Editing a nanobody against an actinomycete short-chain dehydrogenase/reductase

The target was a putative short-chain dehydrogenase/reductase (SDR) from Actinomycetes: MTLDGKSVVITGAATGIGRGITECVVKAGARVTLVGRREEPLRDLADRYGPAVAYVAQDVSAPGAAERIVATAADRFGGVDAVVNNAGLARFGRLDESDPALFDAMFAVNVRAPAELVRRALPHLRARRGSVVNISSVGAVLSMPGRSFYGATKAALNSLTRSLARELAPDVRVNAIMPGPVDTPMWNETGLDEAATERLRVDLRSSTPMGRFGEDTEIGRWVCMLLDPESSGWVTGALIPVDGGRTA

The starting nanobody (VHH) was: QVQLVESGGGSVQAGGSLRLSCAASGKTFNIFRMGWFRQAPGKEREGVAALNVETGTTYYADSVKGRFTVSLDNAKNTVYLQMNSLKPEDTALYYCAAIQVDMLSGGGLKPTAYWGQGTQVTVSA

The predicted pose of the binder on its target:
Amino acid sequence: MTLDGKSVVITGAATGIGRGITECVVKAGARVTLVGRREEPLRDLADRYGPAVAYVAQDVSAPGAAERIVATAADRFGGVDAVVNNAGLARFGRLDESDPALFDAMFAVNVRAPAELVRRALPHLRARRGSVVNISSVGAVLSMPGRSFYGATKAALNSLTRSLARELAPDVRVNAIMPGPVDTPMWNETGLDEAATERLRVDLRSSTPMGRFGEDTEIGRWVCMLLDPESSGWVTGALIPVDGGRTA
Amino acid sequence: QVQLVESGGGSVQAGGSLRLSCAASGKTFNIFRMGWFRQAPGKEREGVAALNVETGTTYYADSVKGRFTVSLDNAKNTVYLQMNSLKPEDTALYYCAAIQVDMLSGGGLKPTAYWGQGTQVTVSA
């Protein structure tokens, strides 16, 4: 197993692509500390995966969050070998219709919390020659009306990734994945009939050259590759689109 | 959040016409589709007509093609359904829907459909 015995912290672990990331990392043999705001989904995942998985119900942007997360991983698994910054806040709106307070909230969750978690994990990461994977977005590089605040946070996360990669080398690798549109089961919750649903999905994927949405495990496998020094030990500072060609 | 208010329903004889309106309010900027659905007693809700807000492309169920026209007033965020040559089988509760597709952090697609309360259309023989 490529991550056998490694202690990995995953934020946003129970929601969106975080479930696929968690699945791939656990199946790679890692011991995982799951972080998310809601305890019940985290507990359900931990119960499914067994004693190799711990959890922390924690808002990553709250005061003291990084300390509590790192302490839990250290107490349970002896330290931290890797951090996956996947927790994020996405709110969209045109500039003149947007809630300005959400700008600050999105920066706190999408940029400051990743930086703080890495900072607090850094003694562990250095001692273990560990790695960081930041989950960015194609929104960091695509100009998309209505997504300006979100895109700004992901561009900032890309910049942070590159700066920390140079600063923390050779001891710690720091990379980002920029996902494109990933499918979810939420289409069944709309009340739309099957024909209407398929027409919407065709329209949404028409801008992706590979002609389909990604799956959360397609992101998760790339996370595992970037965490594994045998696979990616010469990779640091990378901003990797996993997007079906969306940004090409 | 998007709020939808339908109007224009009523009773008409077969062969008549009605025009339904649906005004959208709230956070409407990323509405991807707007459209009309209907539900007759004892039947499942079915799509009737829809349009892509960006391109203006329209869709019609086979049962209404040539008789119904959907249109959008972008300035008012209002979608219309012009229903001509009405038949008794068009009798139903007509709902407006607006579909947004958000992205969860990390790229996961989150579709949300907002539904109006419906407006009754009754077509007598």
């Amino acid at each position: 197993m490529t991550l056998d015995g490694k202690s990995v912290v995953i934020t946003g672990a129970a929601t969106g692509i975080g479930r696929g990331i968690t699945e791939c990392v656990v199946k790679a043999g890692a011991r995982v500390t799951l972080v998310g705001r809601r305890e019940e989904p985290l507990r359900d995942l931990a119960d499914r995966y067994g004693p190799a998985v711990a959890y922390v119900a924690q808002d990553v942007s709250a005061p003291g969050a990084a300390e509590r997360i790192v302490a839990t991983a250290a107490d349970r698994f002896g330290g931290v070998d890797a951090v996956v910054n996947n927790a994020g806040l996405a709110r969209f709106g045109r500039l003149d219709e947007s809630d300005p307070a959400l700008f600050d909230a999105m920066f706190a969750v999408n940029v400051r919390a990743p930086a703080e978690l890495v900072r607090r994990a850094l003694p562990h990461l250095r001692a273990r020659r560990g790695s960081v994977v930041n989950i960015s977005s194609v929104g960091a590089v695509l100009s998309m009306p209505g997504r300006s605040f979100y895109g700004a946070t992901k561009a900032a996360l890309n910049s942070l990734t590159r700066s920390l990669a140079r600063e923390l080398a050779p001891d710690v690798r720091v990379n980002a994945i920029m996902p494109g549109p990933v499918d979810t089961p939420m289409w069944n919750e709309t009340g739309l009939d099957e024909a209407a649903t398929e027409r919407l999905r065709v329209d949404l994927r028409s801008s992706t050259p590979m002609g389909r949405f990604g799956e959360d495990t397609e992101i998760g496998r790339w996370v595992c590759m970037l965490l594994d020094p045998e696979s990616s030990g010469w990779v640091t500072g990378a901003l990797i689109p996993v997007d079906g060609g969306r940004t090409a | 959040q998007v709020q939808l208010v339908e109007s224009g329903g009523g009773s008409v004889q077969a062969g008549g016409s009605l025009r339904l309106s649906c005004a959208a309010s709230g956070k409407t900027f990323n509405i991807f589709r707007m459209g009309w659905f209907r539900q007759a007693p004892g039947k499942e809700r079915e799509g009737v007509a829809a349009l892509n807000v960006e391109t203006g492309t329209t869709y019609y169920a086979d049962s209404v093609k040539g008789r119904f026209t959907v249109s959008l007033d972008n300035a008012k965020n209002t979608v219309y359904l012009q229903m001509n040559s009405l038949k008794p089988e068009d009798t139903a509760l007509y709902y407006c829907a607006a579909i947004q597709v958000d992205m969860l952090s990390g790229g996961g697609l989150k579709p949300t459909a907002y539904w109006g309360q419906g407006t009754q259309v009754t077509v007598s023989a």

The site included target loops around Phe92, Gly146 and Val182, and a partly helical stretch from Met186 to Leu204. All structures and rankings here were computed, and none was checked by experiment. Numbering is sequential along each chain, with no antibody scheme. A script made each step's edits on the parent, meaning the best design so far.

Step 1 was G106M/L109Y in CDR3. Gly106 grazed target Ile17, Ile135, Tyr150 and their neighbours, while Leu109 lay against target Pro181, Val182 and Phe213. The design ranked far lower, so the start remained the parent. It could not be placed reliably on the target, which left no contacts to inspect, although crowding by either larger side chain was plausible.

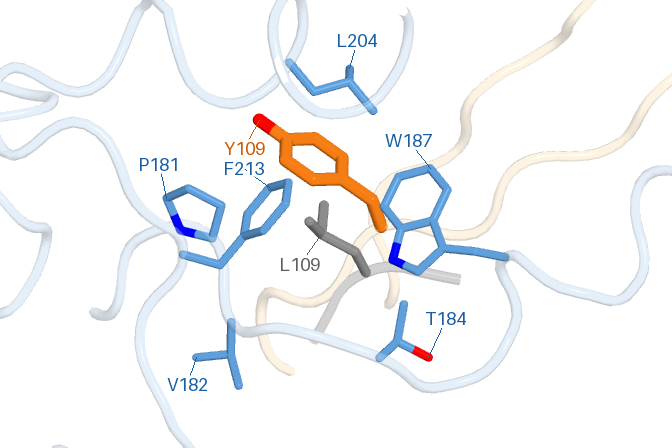
L109Y, with the old side chain gray, the new one orange, and target residues including Pro181, Val182 and Phe213 blue. In every panel, a dashed line is a polar contact in that particular model; a bond that most other predictions lack is treated as absent in the text.

Step 2 paired S105N/L109I. Ser105 touched target Gly88, and Leu109, besides its packing, made backbone hydrogen bonds to target Val182 and Thr184. This version ranked higher and became the parent. Asn105 hydrogen-bonded to target Tyr150, Lys154 and the Asn86 backbone, while Ile109 kept leucine's contacts and added target Trp187. The longer amide probably reached polar groups that serine could not, but either edit could have supplied the gain.

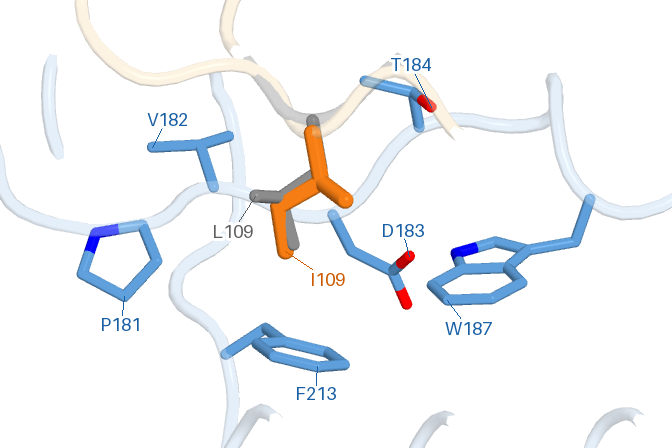
L109I beside target Pro181, Val182, Trp187 and Phe213.

Step 3 tried F32Y/I99V. Phe32 in CDR1 rested on target Leu200, Asp203 and Leu204, and Ile99 in CDR3 on target Leu192 and Leu200. The ranking was essentially unchanged, and the parent stayed. Both replacements kept the same partners, suggesting tolerance for an extra hydroxyl and a slightly shorter aliphatic side chain.

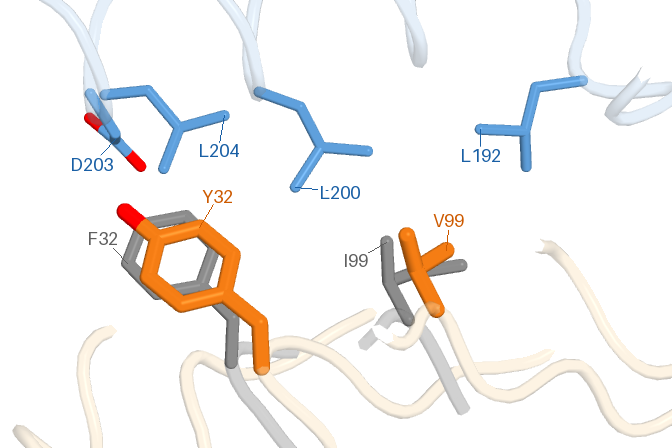
F32Y/I99V with target Leu192, Leu200, Asp203 and Leu204.

Step 4 made N30D/V101I. Asn30 in CDR1 had no lasting contact, and Val101 in CDR3 touched target Leu204. The result ranked higher, and both edits were carried forward. Asp30 still had no steady partner, and Ile101 stayed on Leu204. Elsewhere, binder Arg45 and Tyr59 gained hydrogen bonds to the target's Gly191 backbone and Arg199, respectively. Isoleucine may have filled the hydrophobic space better, though the local contacts did not explain the gain.

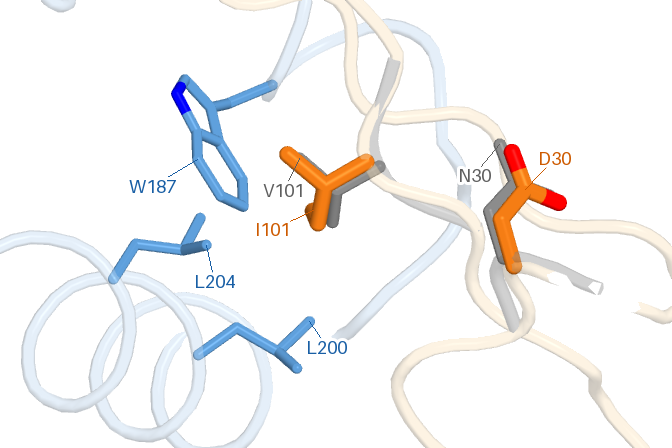
N30D/V101I, shown with target Trp187, Leu200 and Leu204.

Step 5 was K27R/F29G in CDR1. Lys27 only brushed target Phe92, whereas Phe29 covered target Phe92, Gly93, Arg94 and Gly146. It ranked about level with the parent and was not kept. Gly29 gave up most of that packing, but Arg27 hydrogen-bonded to the target backbone at Phe92 and Glu97. Those bonds may have offset the missing ring, or the ring may have mattered less than its contacts implied.

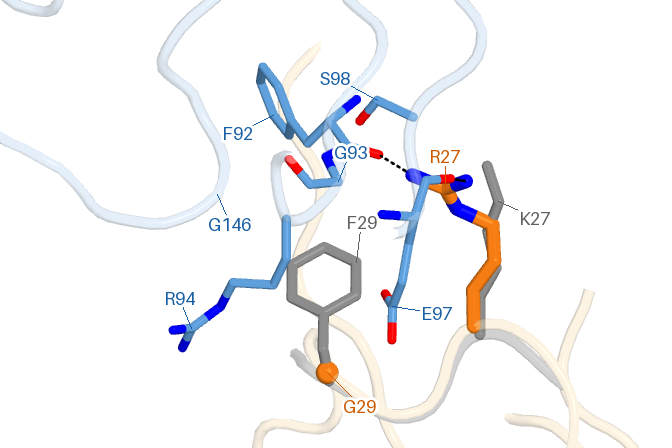
K27R/F29G near target Phe92, Arg94, Glu97 and Gly146.

Step 6 introduced I99F/L104T in CDR3, where Ile99 met target Leu192 and Leu200, and Leu104 met target Met186. It ranked far lower and was dropped. The new residues kept those partners, but binder Phe37, Gly47 and Tyr59 lost contacts with target Ala196, Asp193 and Arg199. The bulkier ring may have nudged that face away, although threonine's poorer match to a greasy methionine could also have contributed.

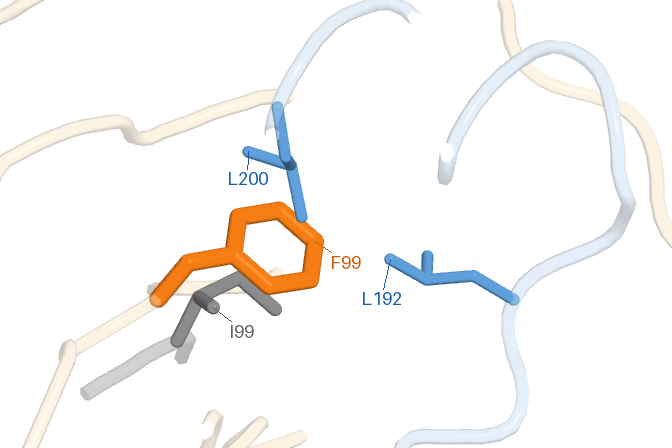
I99F with target Leu192 and Leu200.

Step 7 combined F29L/G106R. Phe29 lay over the target's Phe92 loop, and Gly106 in this parent made a backbone hydrogen bond to target Tyr150. The pair ranked far lower than the parent. Leu29 retained only target Gly93 and Gly146, Arg106 made a backbone bond to target Ile17 instead, and binder Met103 left target Phe92 and Arg147. Since losing the Phe29 ring had been tolerated in step 5, arginine displacing CDR3 seemed the likelier cause.

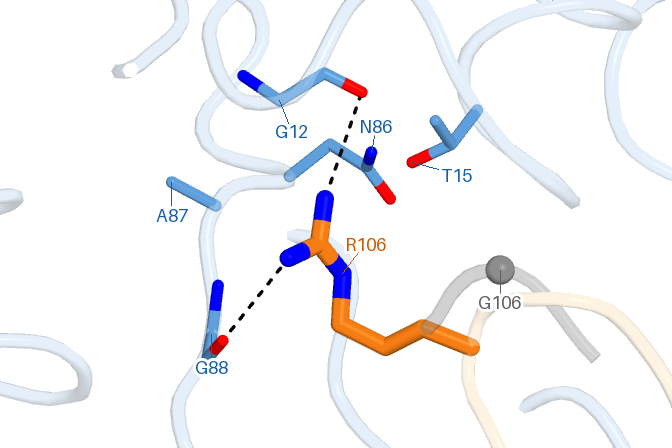
G106R, with the old binder laid onto the new pose, near target Gly12, Thr15, Asn86 and Gly88.

Step 8 was G107N/G108N/I109L/A113L, all in CDR3. Gly107 bonded backbone to backbone with target Val182, Gly108 skimmed target Val182 and Thr184, Ile109 reached target Trp187, and Ala113 touched target Thr190. The design ranked much lower and was discarded. The asparagines added hydrogen bonds, including to target Ser137 and Asp216, and Leu113 added target Leu192. However, Leu109 lost Trp187, and framework residues Phe37 and Arg45 lost contacts too. Fitting side chains into the glycine run may have cost more than the new bonds returned.

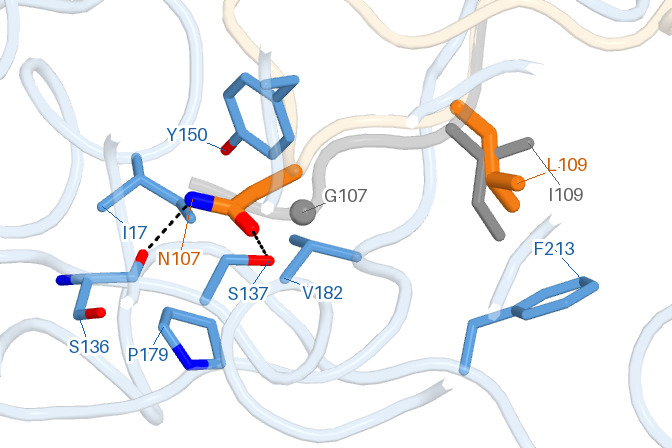
G107N/I109L among target Ile17, Ser137, Val182 and Phe213.

Step 9 tested N105Q/A113N. Asn105 bonded to target Asn86, Tyr150 and Lys154, and Ala113 sat on target Thr190. The parent stayed, as this design ranked far lower. Gln105 kept the same bonds and Asn113 added one to the Thr190 backbone, yet binder Arg45 and Gly47 lost theirs to target Gly191 and Asp193. Either longer side chain could have shifted how the framework sat.

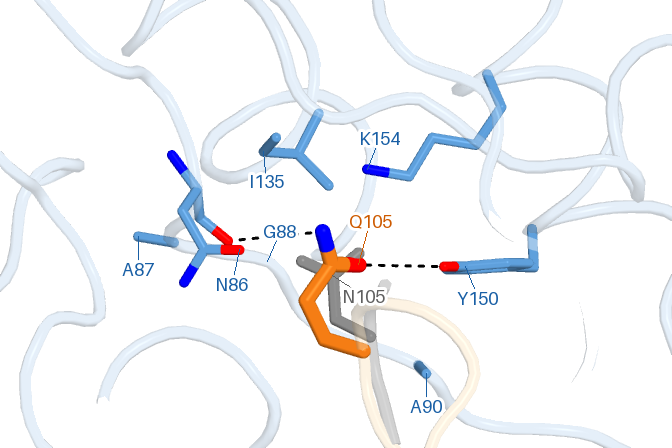
N105Q with target Asn86, Gly88, Tyr150 and Lys154.

Step 10 made R33F/E54N/T57S/M103F. Arg33 in CDR1 lay on target Leu200 and formed a salt bridge with target Asp203. Glu54 and Thr57 in CDR2 had no steady partners, and Met103 in CDR3 touched target Phe92 and Arg147. The combination ranked higher and became the parent. Phe33 packed against target Arg199 and Leu200, Phe103 kept methionine's partners, and binder Asn52 and Lys27 gained hydrogen bonds to target Asp203 and the Phe92 backbone. Removing a positive charge near Arg199 may have helped, as may placing a ring beside Phe92 and Arg147, but no edit was tested alone.

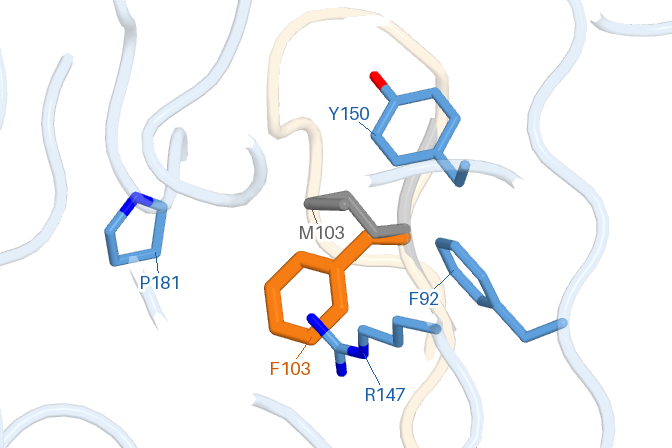
M103F beside target Phe92, Arg147, Tyr150 and Pro181.

Step 11 was F32Y/Y59I/I101V/P111V. Phe32 lay along the target's Leu200 helix, and Tyr59 in CDR2 touched target Arg199 and bonded to Asp203. In CDR3, Ile101 now met target Trp187 and Leu204, and Pro111 met target Met186, Trp187 and Thr190. It ranked far lower and was set aside. Tyr32 and Val101 kept only Leu204, Ile59 only Arg199, and Val111 only Trp187. Thinner packing across both helices was the likely cost, with F32Y a weaker suspect after step 3.

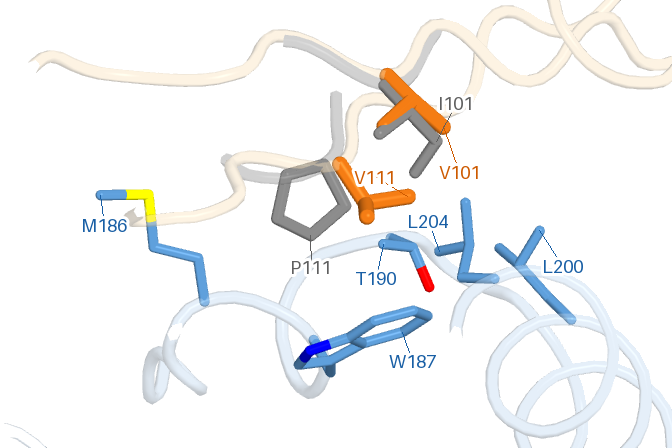
I101V/P111V with target Met186, Trp187, Thr190 and Leu204.

Step 12 tried I101T/F103L. Ile101 bridged target Trp187 and Leu204, and Phe103 lay against target Phe92 and Arg147. Compared with the parent, it ranked much lower. Thr101 lost Trp187 and Leu103 lost Arg147, suggesting that these smaller side chains could not span their patches. Threonine also brought a hydroxyl into hydrophobic surroundings.

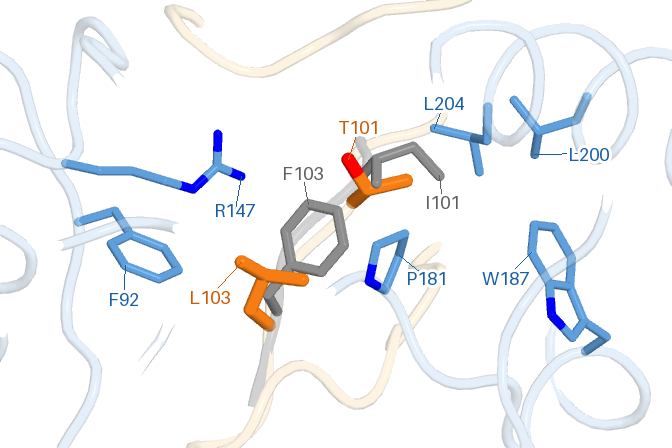
I101T/F103L with target Phe92, Arg147, Trp187 and Leu204.

Step 13 combined D102H/F103L/N105P/I109L in CDR3. Asp102 and Phe103 both touched target Phe92, Asn105 held its polar network, and Ile109 sat among target Pro181, Val182, Trp187, Leu204 and Phe213. The design ranked far lower and was not kept. His102 had no lasting contact, Leu103 traded target Arg147 for Tyr150, and Leu109 packed only against Pro181 and Phe213. Pro105 lost all of asparagine's hydrogen bonds, a likely cost among several.

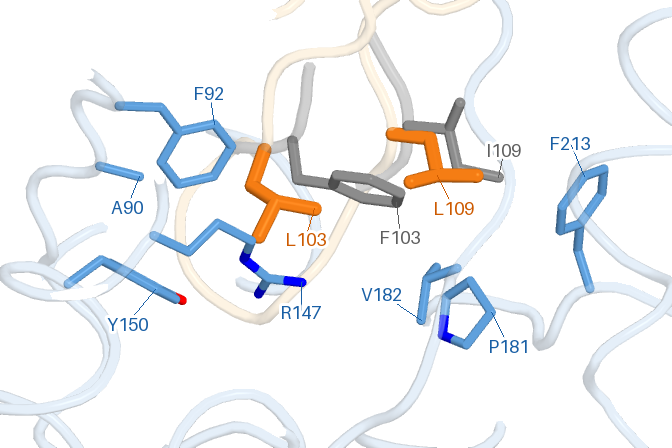
F103L/I109L among target Phe92, Tyr150, Pro181 and Phe213.

Step 14 introduced F29R/I99H/G108L/A113P. On the target, Phe29 covered the Phe92 loop, Ile99 met Leu192 and Leu200, Gly108 grazed Val182 and Thr184, and Ala113 touched Thr190. A far lower ranking left the parent in place. Arg29 sat close to the like charge of target Arg94, and His99 left Leu200 for Thr190. Leu108 gained packing and Pro113 kept Thr190. Charge repulsion and lost hydrophobic contact were plausible causes, as was a strained CDR3.

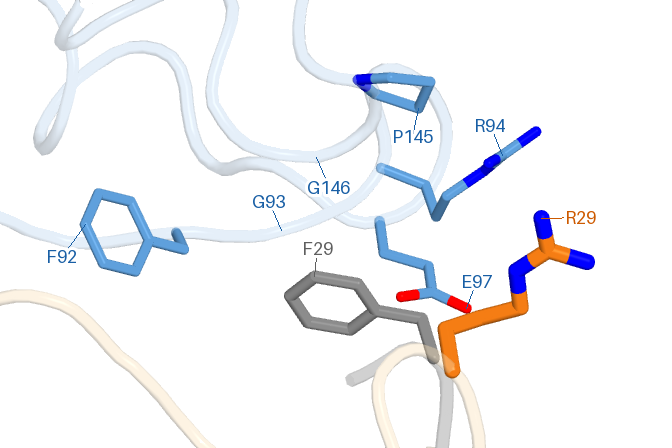
F29R near target Phe92, Arg94, Glu97 and Gly146.

Step 15 paired F33L/G106F. Phe33 rested on target Arg199 and Leu200, while Gly106 lightly touched target Ile17, Ile135, Pro179 and nearby residues. This design ranked far lower and was dropped. Leu33 lost Arg199, and Phe106 lay against target Gly88, Leu89 and Ala90 instead. As with methionine and arginine, the space that held glycine was probably too small for the side chain.

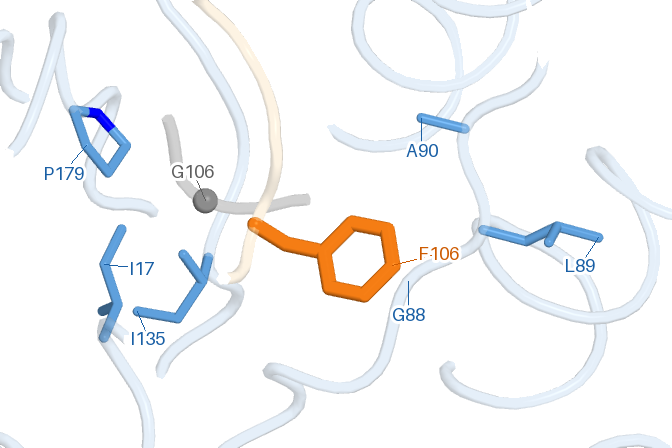
G106F with target Ile17, Gly88, Leu89 and Ala90.

Step 16 was D102E/G107H. Asp102 touched target Phe92, and Gly107 made its backbone bond with target Val182. It ranked lower, and the parent was retained. Glu102 had no steady partner, while His107 kept the backbone bond and added contacts with target Ile17, Ser136, Ser137 and Pro179. Binder Ile101 lost target Trp187, and binder Asn105 now bonded to target Tyr150 through its backbone instead of its side chain. Making room for histidine may have disturbed the rest of the loop.

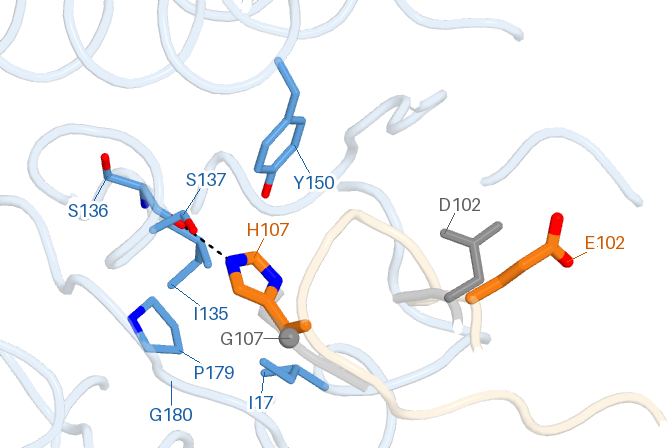
D102E/G107H, shown with target Ile17, Ser137, Tyr150 and Pro179.

The best design came from step 10 and carried N30D/R33F/E54N/T57S/V101I/M103F/S105N/L109I. It ranked far higher than the start, with a confidently predicted interface. Its sequence was: QVQLVESGGGSVQAGGSLRLSCAASGKTFDIFFMGWFRQAPGKEREGVAALNVNTGSTYYADSVKGRFTVSLDNAKNTVYLQMNSLKPEDTALYYCAAIQIDFLNGGGIKPTAYWGQGTQVTVSA

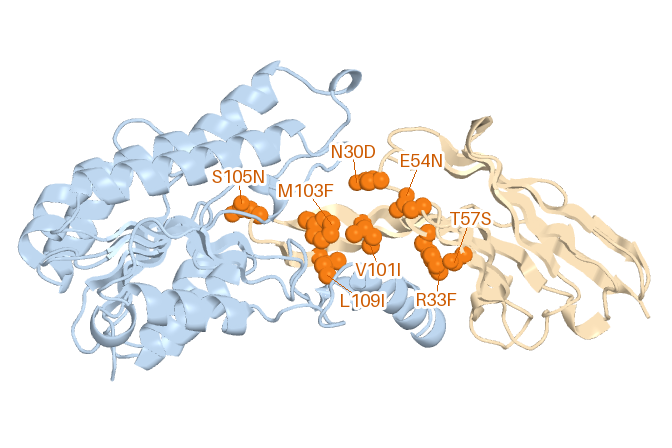
The whole final complex, with the target pale blue, the binder pale orange, and side chains that differ from the start as orange spheres.

Against this target, the predictions favored a CDR3 that was slim in the middle and hydrophobic on either side. Binder Asn105 supplied an amide for target Asn86, Tyr150 and Lys154, followed by glycines at 106 to 108, with the backbones of 107 and 109 bonded to target Val182. Binder Ile101, Ile109 and Pro111 packed around target Trp187, and binder Phe103 met target Phe92 and Arg147. Binder aromatics at 32, 33 and 59 covered the target's Arg199 to Leu204 helix, while Ile or Val at 99 joined framework Phe37 and Trp115 around target Leu192.

The predictions disfavored designs with side chains in the glycine run, rings at 99, smaller residues at 101 or 103, replacements for Asn105 or Ala113, or a positive charge facing target Arg94. Because edits always came in groups, each of these preferences remained an inference. Extra local contacts often accompanied a lower ranking when others were lost, so the predictions favored edits that left CDR3 and the framework seated together.